An exposed leucine on a helix of glutathione S-transferase, the target, lies at the heart of this site, with charged side chains on one side and nonpolar ones on the other. The binder is a nanobody, numbered sequentially along its chain.

Target sequence: MKLIGSAASPYVRKVRVVMAEKRLDYQFVFEDVWSDDTTISSANPLGKVPCLIMDGSEAMFDSRVIVEYLDTMSPVGKLIPQQSRERAEVKTWEALADGVMDAGVLWRLEVTWPKRGEGERSQAWVDRQRAKVLAGIAAMSKGLGDKPFCSGIHLSLSDIAVGCALGWITYRFPEIDWRAEHANLAKLYDKLMLRPSFADTQP

Starting binder: QWQLVESGGGLVQAGGSLRLSCTASGFTFKIRPAGWYRQTAGNEREWVAFINDDGDTDYADSVKGRFTISRDNAKNTVYLQMNSLKPEDTAVYYCAAILTGSGRLSWGQGTPVTVSS

Backbone model:
């Protein structure tokens, strides 16, 4: 299997963490989707990473589809529960974390995209995305409470998604001091960083 | 060069106690989060215990109430006190830590623990 991605993408990191937790072998193929030379459209018509190329050359995207598929490849280290309510809870945690990442991406692109001139940037849009990021992180903290992991007593996709979101916010928005605001999230993230899957995939 | 160095392993009867130590050599780096893992032959490493800078701890269900993780930051050392040991606790015990400056996960060489009945 080949994983087309970038080291800075939190969605790519989510896939890489799942690969490592499931002990799956893959080739990482770097792609800069913002380059004029990008070939990503031949694998994903939406021009996005991550994209998984399977051994038959079939392409699979996005990160949510990929991680769900990867979890079915081995019963060891099950990350997504089979029971419908528990599964929905874990997938809702993923949606929350991805939503924080999505808002952060929209915020960053509004500020940094080179084809947007200074007079073409909306502070109101930036403020909206920032508010979503902060509200999403607060919701993660409230949902975690004093539990050892997001969905209970063991690691799941919930924690992987939250960890990728928090790590990426630290990387791209260091002015957001979520560790000081949410000590329980700091504890969770530090625990995740002791796993090779997280330590070896830092942006 | 630096490394994490474990000590305190050995042979002990069921119901006995051991205290494992993990020290970061090369004192320019401080232990941030740290944990203990264990591995039996033919199996993957299993998480046992966690401690962060603030002294927050967490434990695997299989060791709760029997094992205690602690740290001494002045000695740059993390401890695992193992009480009420059972034959199923027999494993090689590894320390893992993130050190300041590097940001990388580091492992000790492992210290064997054997619990006989």

All structures and binding changes here are computed predictions, and none is confirmed by measurement.

At the start, binder Pro33, Phe50 and Leu105 rest against that leucine, target Leu194. Binder Glu44 and Asp58 form salt bridges with target Arg23 and Lys191, respectively. Every substitution below is in the binder.

Problem: With Pro33Ala and Gly103Asn, is predicted binding tightened or loosened?

Solution: Tightened, by the look of the model, and both are kept. In CDR1, Ala33 touches target Asp190 and Leu194 as proline did. In CDR3, Asn103 retains the backbone hydrogen bond to target Gln202, while binder Ile98 gains contact with target Leu194. The loops may settle more snugly, though neither substitution can be credited alone.

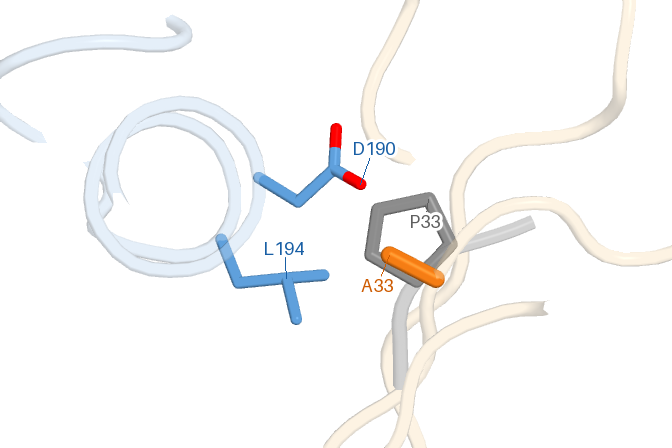
Pro33Ala beside target Asp190 and Leu194, with the old side chain gray, the new one orange and target residues blue. Here and below, any dashes link polar atoms that lie close in one sampled model; the discussion ignores those that don't recur across predictions.

Problem: Claim: the mutant with Ala33Thr, Phe50Trp and Leu105Trp is a better predicted binder than the best design so far. Agree or disagree?

Solution: Disagree; it is predicted to bind far worse and is dropped. All three original side chains meet target Leu194, and enlarging them together may crowd it. The mutant cannot be placed reliably, so its contacts are unknown.

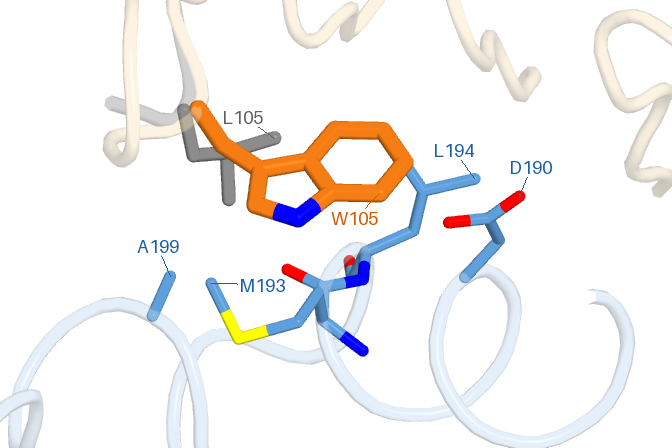
Leu105Trp laid onto the earlier design's pose, with target Asp190, Met193, Leu194 and Ala199.

Problem: What is your verdict on Asn52Gln: a help, a hindrance, or neither?

Solution: A predicted hindrance, so asparagine stays. In CDR2, Asn52 only grazes target Lys187 and Asp190. The longer glutamine hydrogen-bonds to the backbone of target Lys187 and reaches Lys191, but the binder shifts. Salt bridges to target Lys187 appear, while binder Ala33 loses target Leu194 and binder Phe50 loses target Lys187. The lost packing may outweigh the gains.

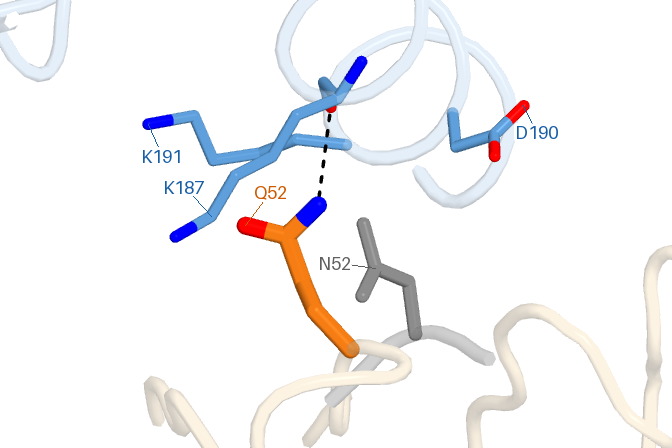
Asn52Gln with target Lys187, Asp190 and Lys191.

Problem: Would you tell me whether the Thr100Arg mutant is expected to bind more tightly or more loosely than the best design so far?

Solution: More tightly, in the prediction, and it is carried forward. Neither threonine nor arginine at this CDR3 position makes lasting contact with the target, so the contacts do not explain the gain.

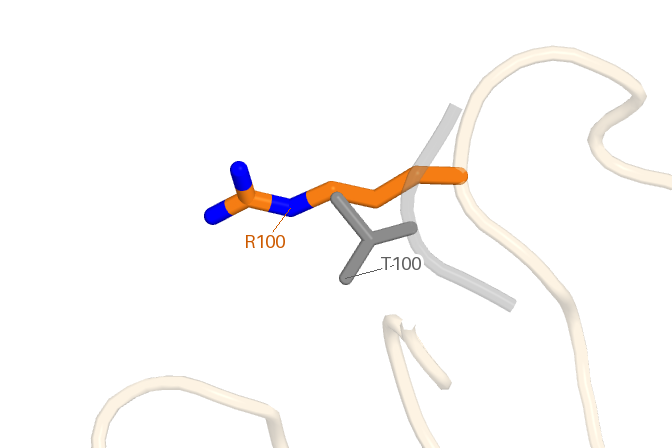
Thr100Arg, with no target residue close enough to draw.

Problem: How does the mutant with Arg32Leu and Asn52Asp stack up against the best design so far?

Solution: Far behind in predicted binding, and it is discarded. In the best design so far, Arg32 of CDR1 lies near target Arg179, and Asn52 now hydrogen-bonds to target Asp190. An aspartate there could repel that carboxylate, but no dependable complex emerges, and either substitution may be responsible.

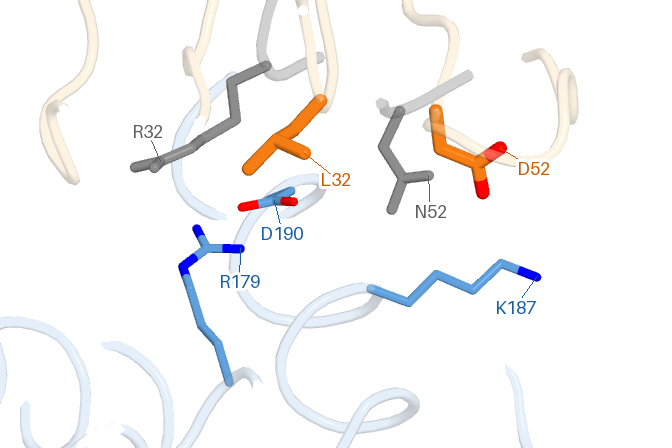
Asn52Asp and Arg32Leu with target Arg179, Lys187 and Asp190.

Problem: With Lys30Arg, Ser102Thr and Arg104Gln, is predicted binding tightened or loosened?

Solution: Tightened, as modelled, and all three stay. Positions 30 in CDR1 and 104 in CDR3 have no persistent target contact before or after, while Thr102 newly brushes target Gln202. Elsewhere, binder Asp54 gains a salt bridge to target Arg179 and binder Asn103 meets target Met193, though binder Glu44 loses its packing against target Arg23. The benefit may be indirect.

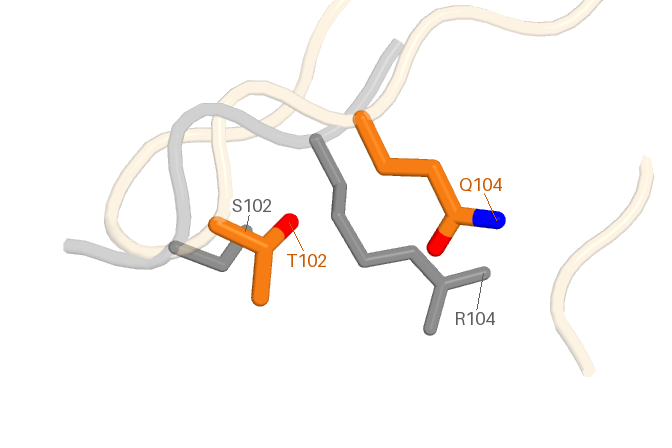
Ser102Thr and Arg104Gln, with no target residue near enough to show.

Problem: Claim: Asp56Ser with Ile98Leu makes a better predicted binder than the best design so far. Agree or disagree?

Solution: Disagree; computed binding is far worse, and the pair is set aside. In CDR2, Ser56 only skims target Lys187, where aspartate packed. In CDR3, Leu98 meets target Met193 and Leu194 as isoleucine did. However, binder Asn52 loses its hydrogen bond to target Asp190, and binder Ala33 loses target Leu194, suggesting that the fit is disturbed beyond the substituted positions.

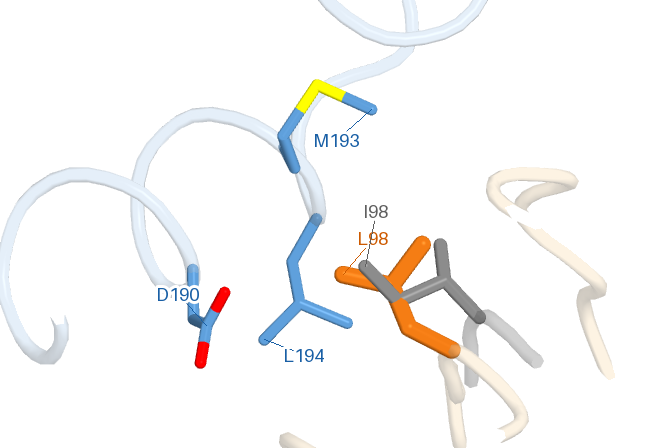
Ile98Leu with target Asp190, Met193 and Leu194.

Problem: Could you give your verdict on Asn52Arg with Asn103Ile: a help, a hindrance, or neither?

Solution: A large predicted hindrance, so neither is kept. Binder Asn52 hydrogen-bonds to target Asp190, and binder Asn103 lies against target Met193. Arginine would complement the aspartate's charge but may be too long for the space. With two substitutions and no trustworthy bound structure, that remains a guess.

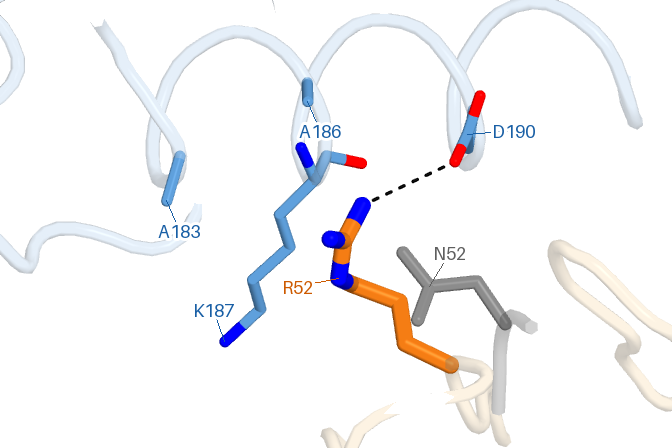
Asn52Arg with target Ala183, Ala186, Lys187 and Asp190.

Problem: Is the Arg32Asn mutant expected to bind more tightly or more loosely than the best design so far?

Solution: Far more loosely, the prediction says, so arginine stays. Binder Arg32 leans on target Asp190, whereas the mutant finds no convincing placement. A long, positive side chain beside that carboxylate may be worth the nearby like charge of target Arg179.

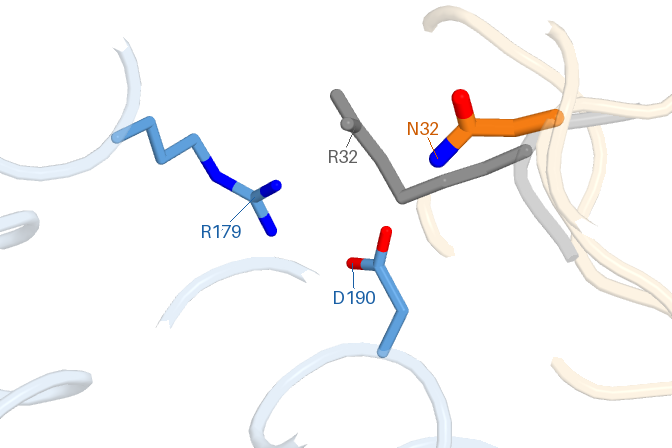
Arg32Asn with target Arg179 and Asp190.

Problem: How does the mutant with Arg32Lys, Ala33His and Asn103Trp stack up against the best design so far?

Solution: Far behind, as computed, and it is dropped. Binder Arg32 and Ala33 touch target Asp190, and binder Asn103 touches target Met193; where their replacements sit is uncertain. Lysine keeps the charge but lacks arginine's flat tip, and the new rings may be too bulky. These effects cannot be separated.

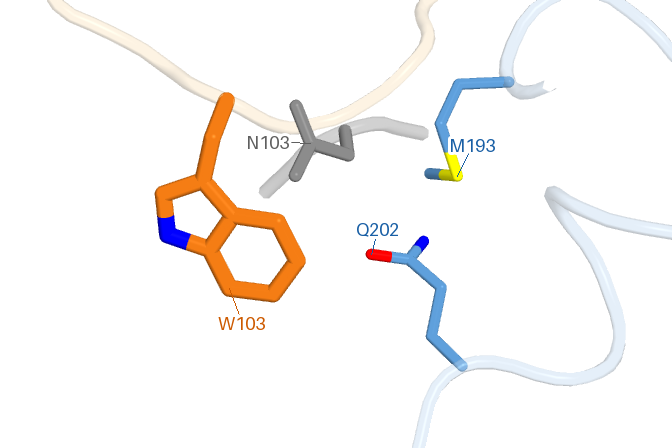
Asn103Trp with target Met193 and Gln202.

Problem: With Asp54Ala and Asp56Ser, is predicted binding tightened or loosened?

Solution: Tightened, going by the model, and both CDR2 substitutions are adopted. Asp54 forms a salt bridge with target Arg179 but also lies near the negative target Asp190; alanine does neither. Ser56 keeps the packing against target Lys187, while binder Ala33 loses target Leu194. Relief of repulsion may outweigh the lost bridge. Asp56Ser also appeared in the poorly faring mutant with Ile98Leu, so its own contribution is unclear.

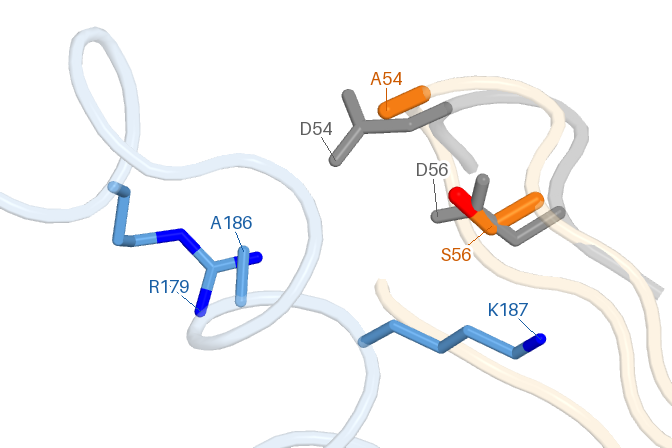
Asp56Ser and Asp54Ala with target Arg179, Ala186 and Lys187.

Problem: Claim: the Phe50Trp mutant is a better predicted binder than the best design so far. Agree or disagree?

Solution: Disagree; it is expected to bind far worse, and phenylalanine remains. Phe50 of CDR2 nestles among target Lys187, Asp190, Lys191 and Leu194. Tryptophan yields no reliable complex, probably because its larger ring system does not fit this face of the helix.

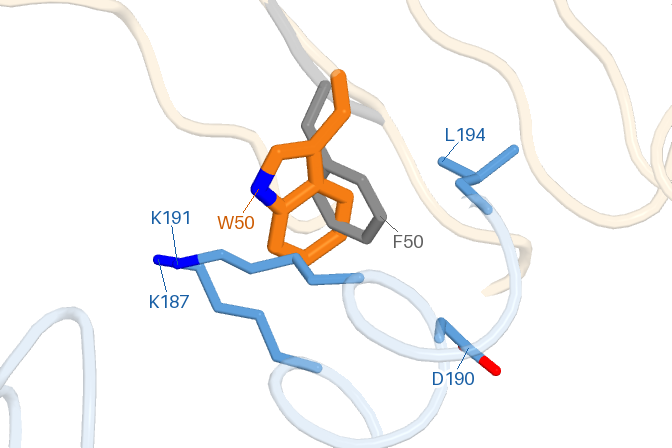
Phe50Trp laid onto the earlier design's pose, with target Lys187, Asp190, Lys191 and Leu194.

Problem: Your verdict, please, on Asn52Ser: a help, a hindrance, or neither?

Solution: A large hindrance to modelled binding, so it is rejected. Serine loses asparagine's hydrogen bond to target Asp190 and merely grazes target Lys187. The backbone hydrogen bond between binder Thr57 and that lysine also goes, and gains such as a salt bridge from binder Arg32 to target Asp190 do not compensate. Since glutamine also fares worse, asparagine's reach seems to matter.

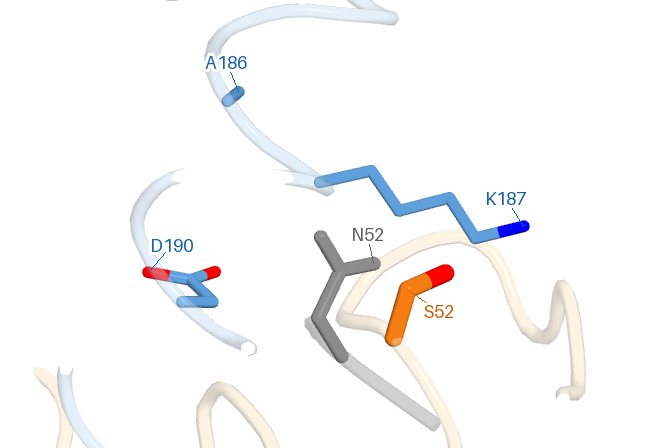
Asn52Ser with target Ala186, Lys187 and Asp190.

Problem: Would you say the Ala33Ser mutant is predicted to bind more tightly or more loosely than the best design so far?

Solution: Much more loosely, as computed, so alanine stays. Serine keeps the contact with target Asp190 and adds a hydrogen bond, but binder Asn52 loses its own bond to that residue. Binder Arg32 trades its packing against target Arg179 and Asp190 for a salt bridge to the latter. The hydroxyl may upset a better arrangement around the carboxylate.

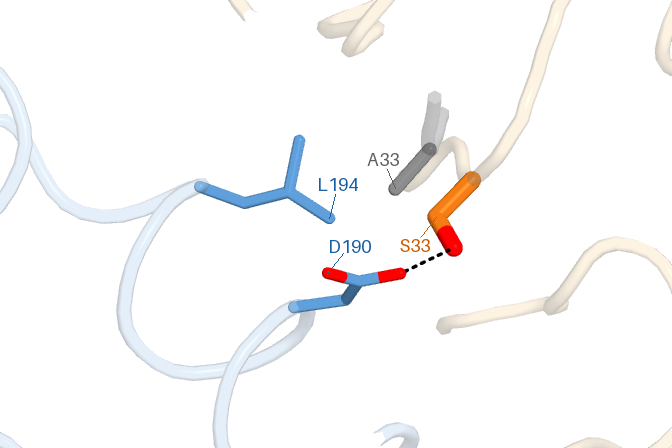
Ala33Ser with target Asp190 and Leu194.

Problem: How does the mutant with Arg32Trp and Leu105Trp stack up against the best design so far?

Solution: Far behind in the prediction, and neither is retained. Binder Arg32 rests against target Arg179 and Asp190, and binder Leu105 covers target Leu194, Pro196 and Ala199. The mutant has no well-defined bound position. Tryptophan may suit neither the charged patch nor the nonpolar one, though Leu105Trp is never tested alone.

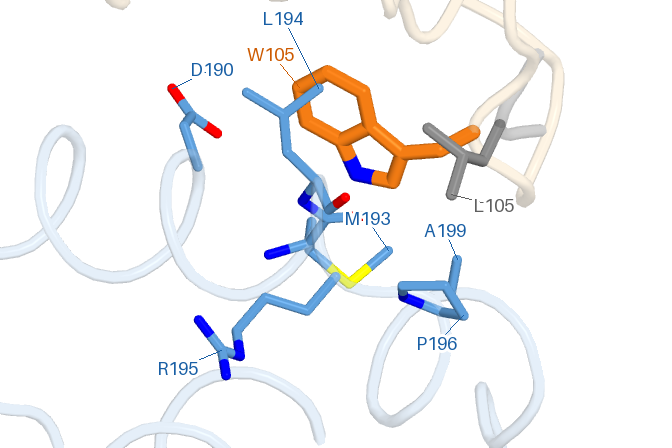
Leu105Trp laid onto the earlier design's pose, with target residues including Leu194, Pro196 and Ala199.

The best design overall carries Lys30Arg, Pro33Ala, Asp54Ala, Asp56Ser, Thr100Arg, Ser102Thr, Gly103Asn and Arg104Gln. It is predicted to bind far better than the starting binder, with a confidently modelled interface.

Final binder: QWQLVESGGGLVQAGGSLRLSCTASGFTFRIRAAGWYRQTAGNEREWVAFINDAGSTDYADSVKGRFTISRDNAKNTVYLQMNSLKPEDTAVYYCAAILRGTNQLSWGQGTPVTVSS

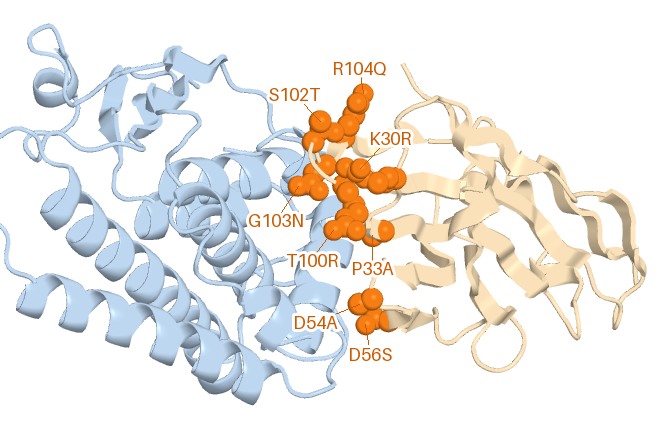
The final complex, with the target pale blue, the binder pale orange and side chains that differ from the start as orange spheres.

The predictions favor moderately sized nonpolar side chains around target Leu194, supplied by binder Phe50, Ile98 and Leu105. Around target Asp190 they favor the binder's long, positive Arg32, small Ala33 and hydrogen-bonding Asn52. At the edges, binder Asp58 pairs with target Lys187 and Lys191, binder Glu44 pairs with target Arg23, and binder Thr57 and Asn103 make backbone hydrogen bonds to target Lys187 and Gln202. Small neutral residues at binder positions 54 and 56 are favored as a pair over aspartates.

The predictions disfavor tryptophan at binder position 50, asparagine at 32, serine at 33, and a longer or shorter side chain at 52. Every mutant with tryptophan at 103 or 105 also fares poorly, though always alongside other substitutions. A new hydrogen bond or salt bridge appears to be a poor bargain here when it displaces the existing fit around target Asp190 and Leu194.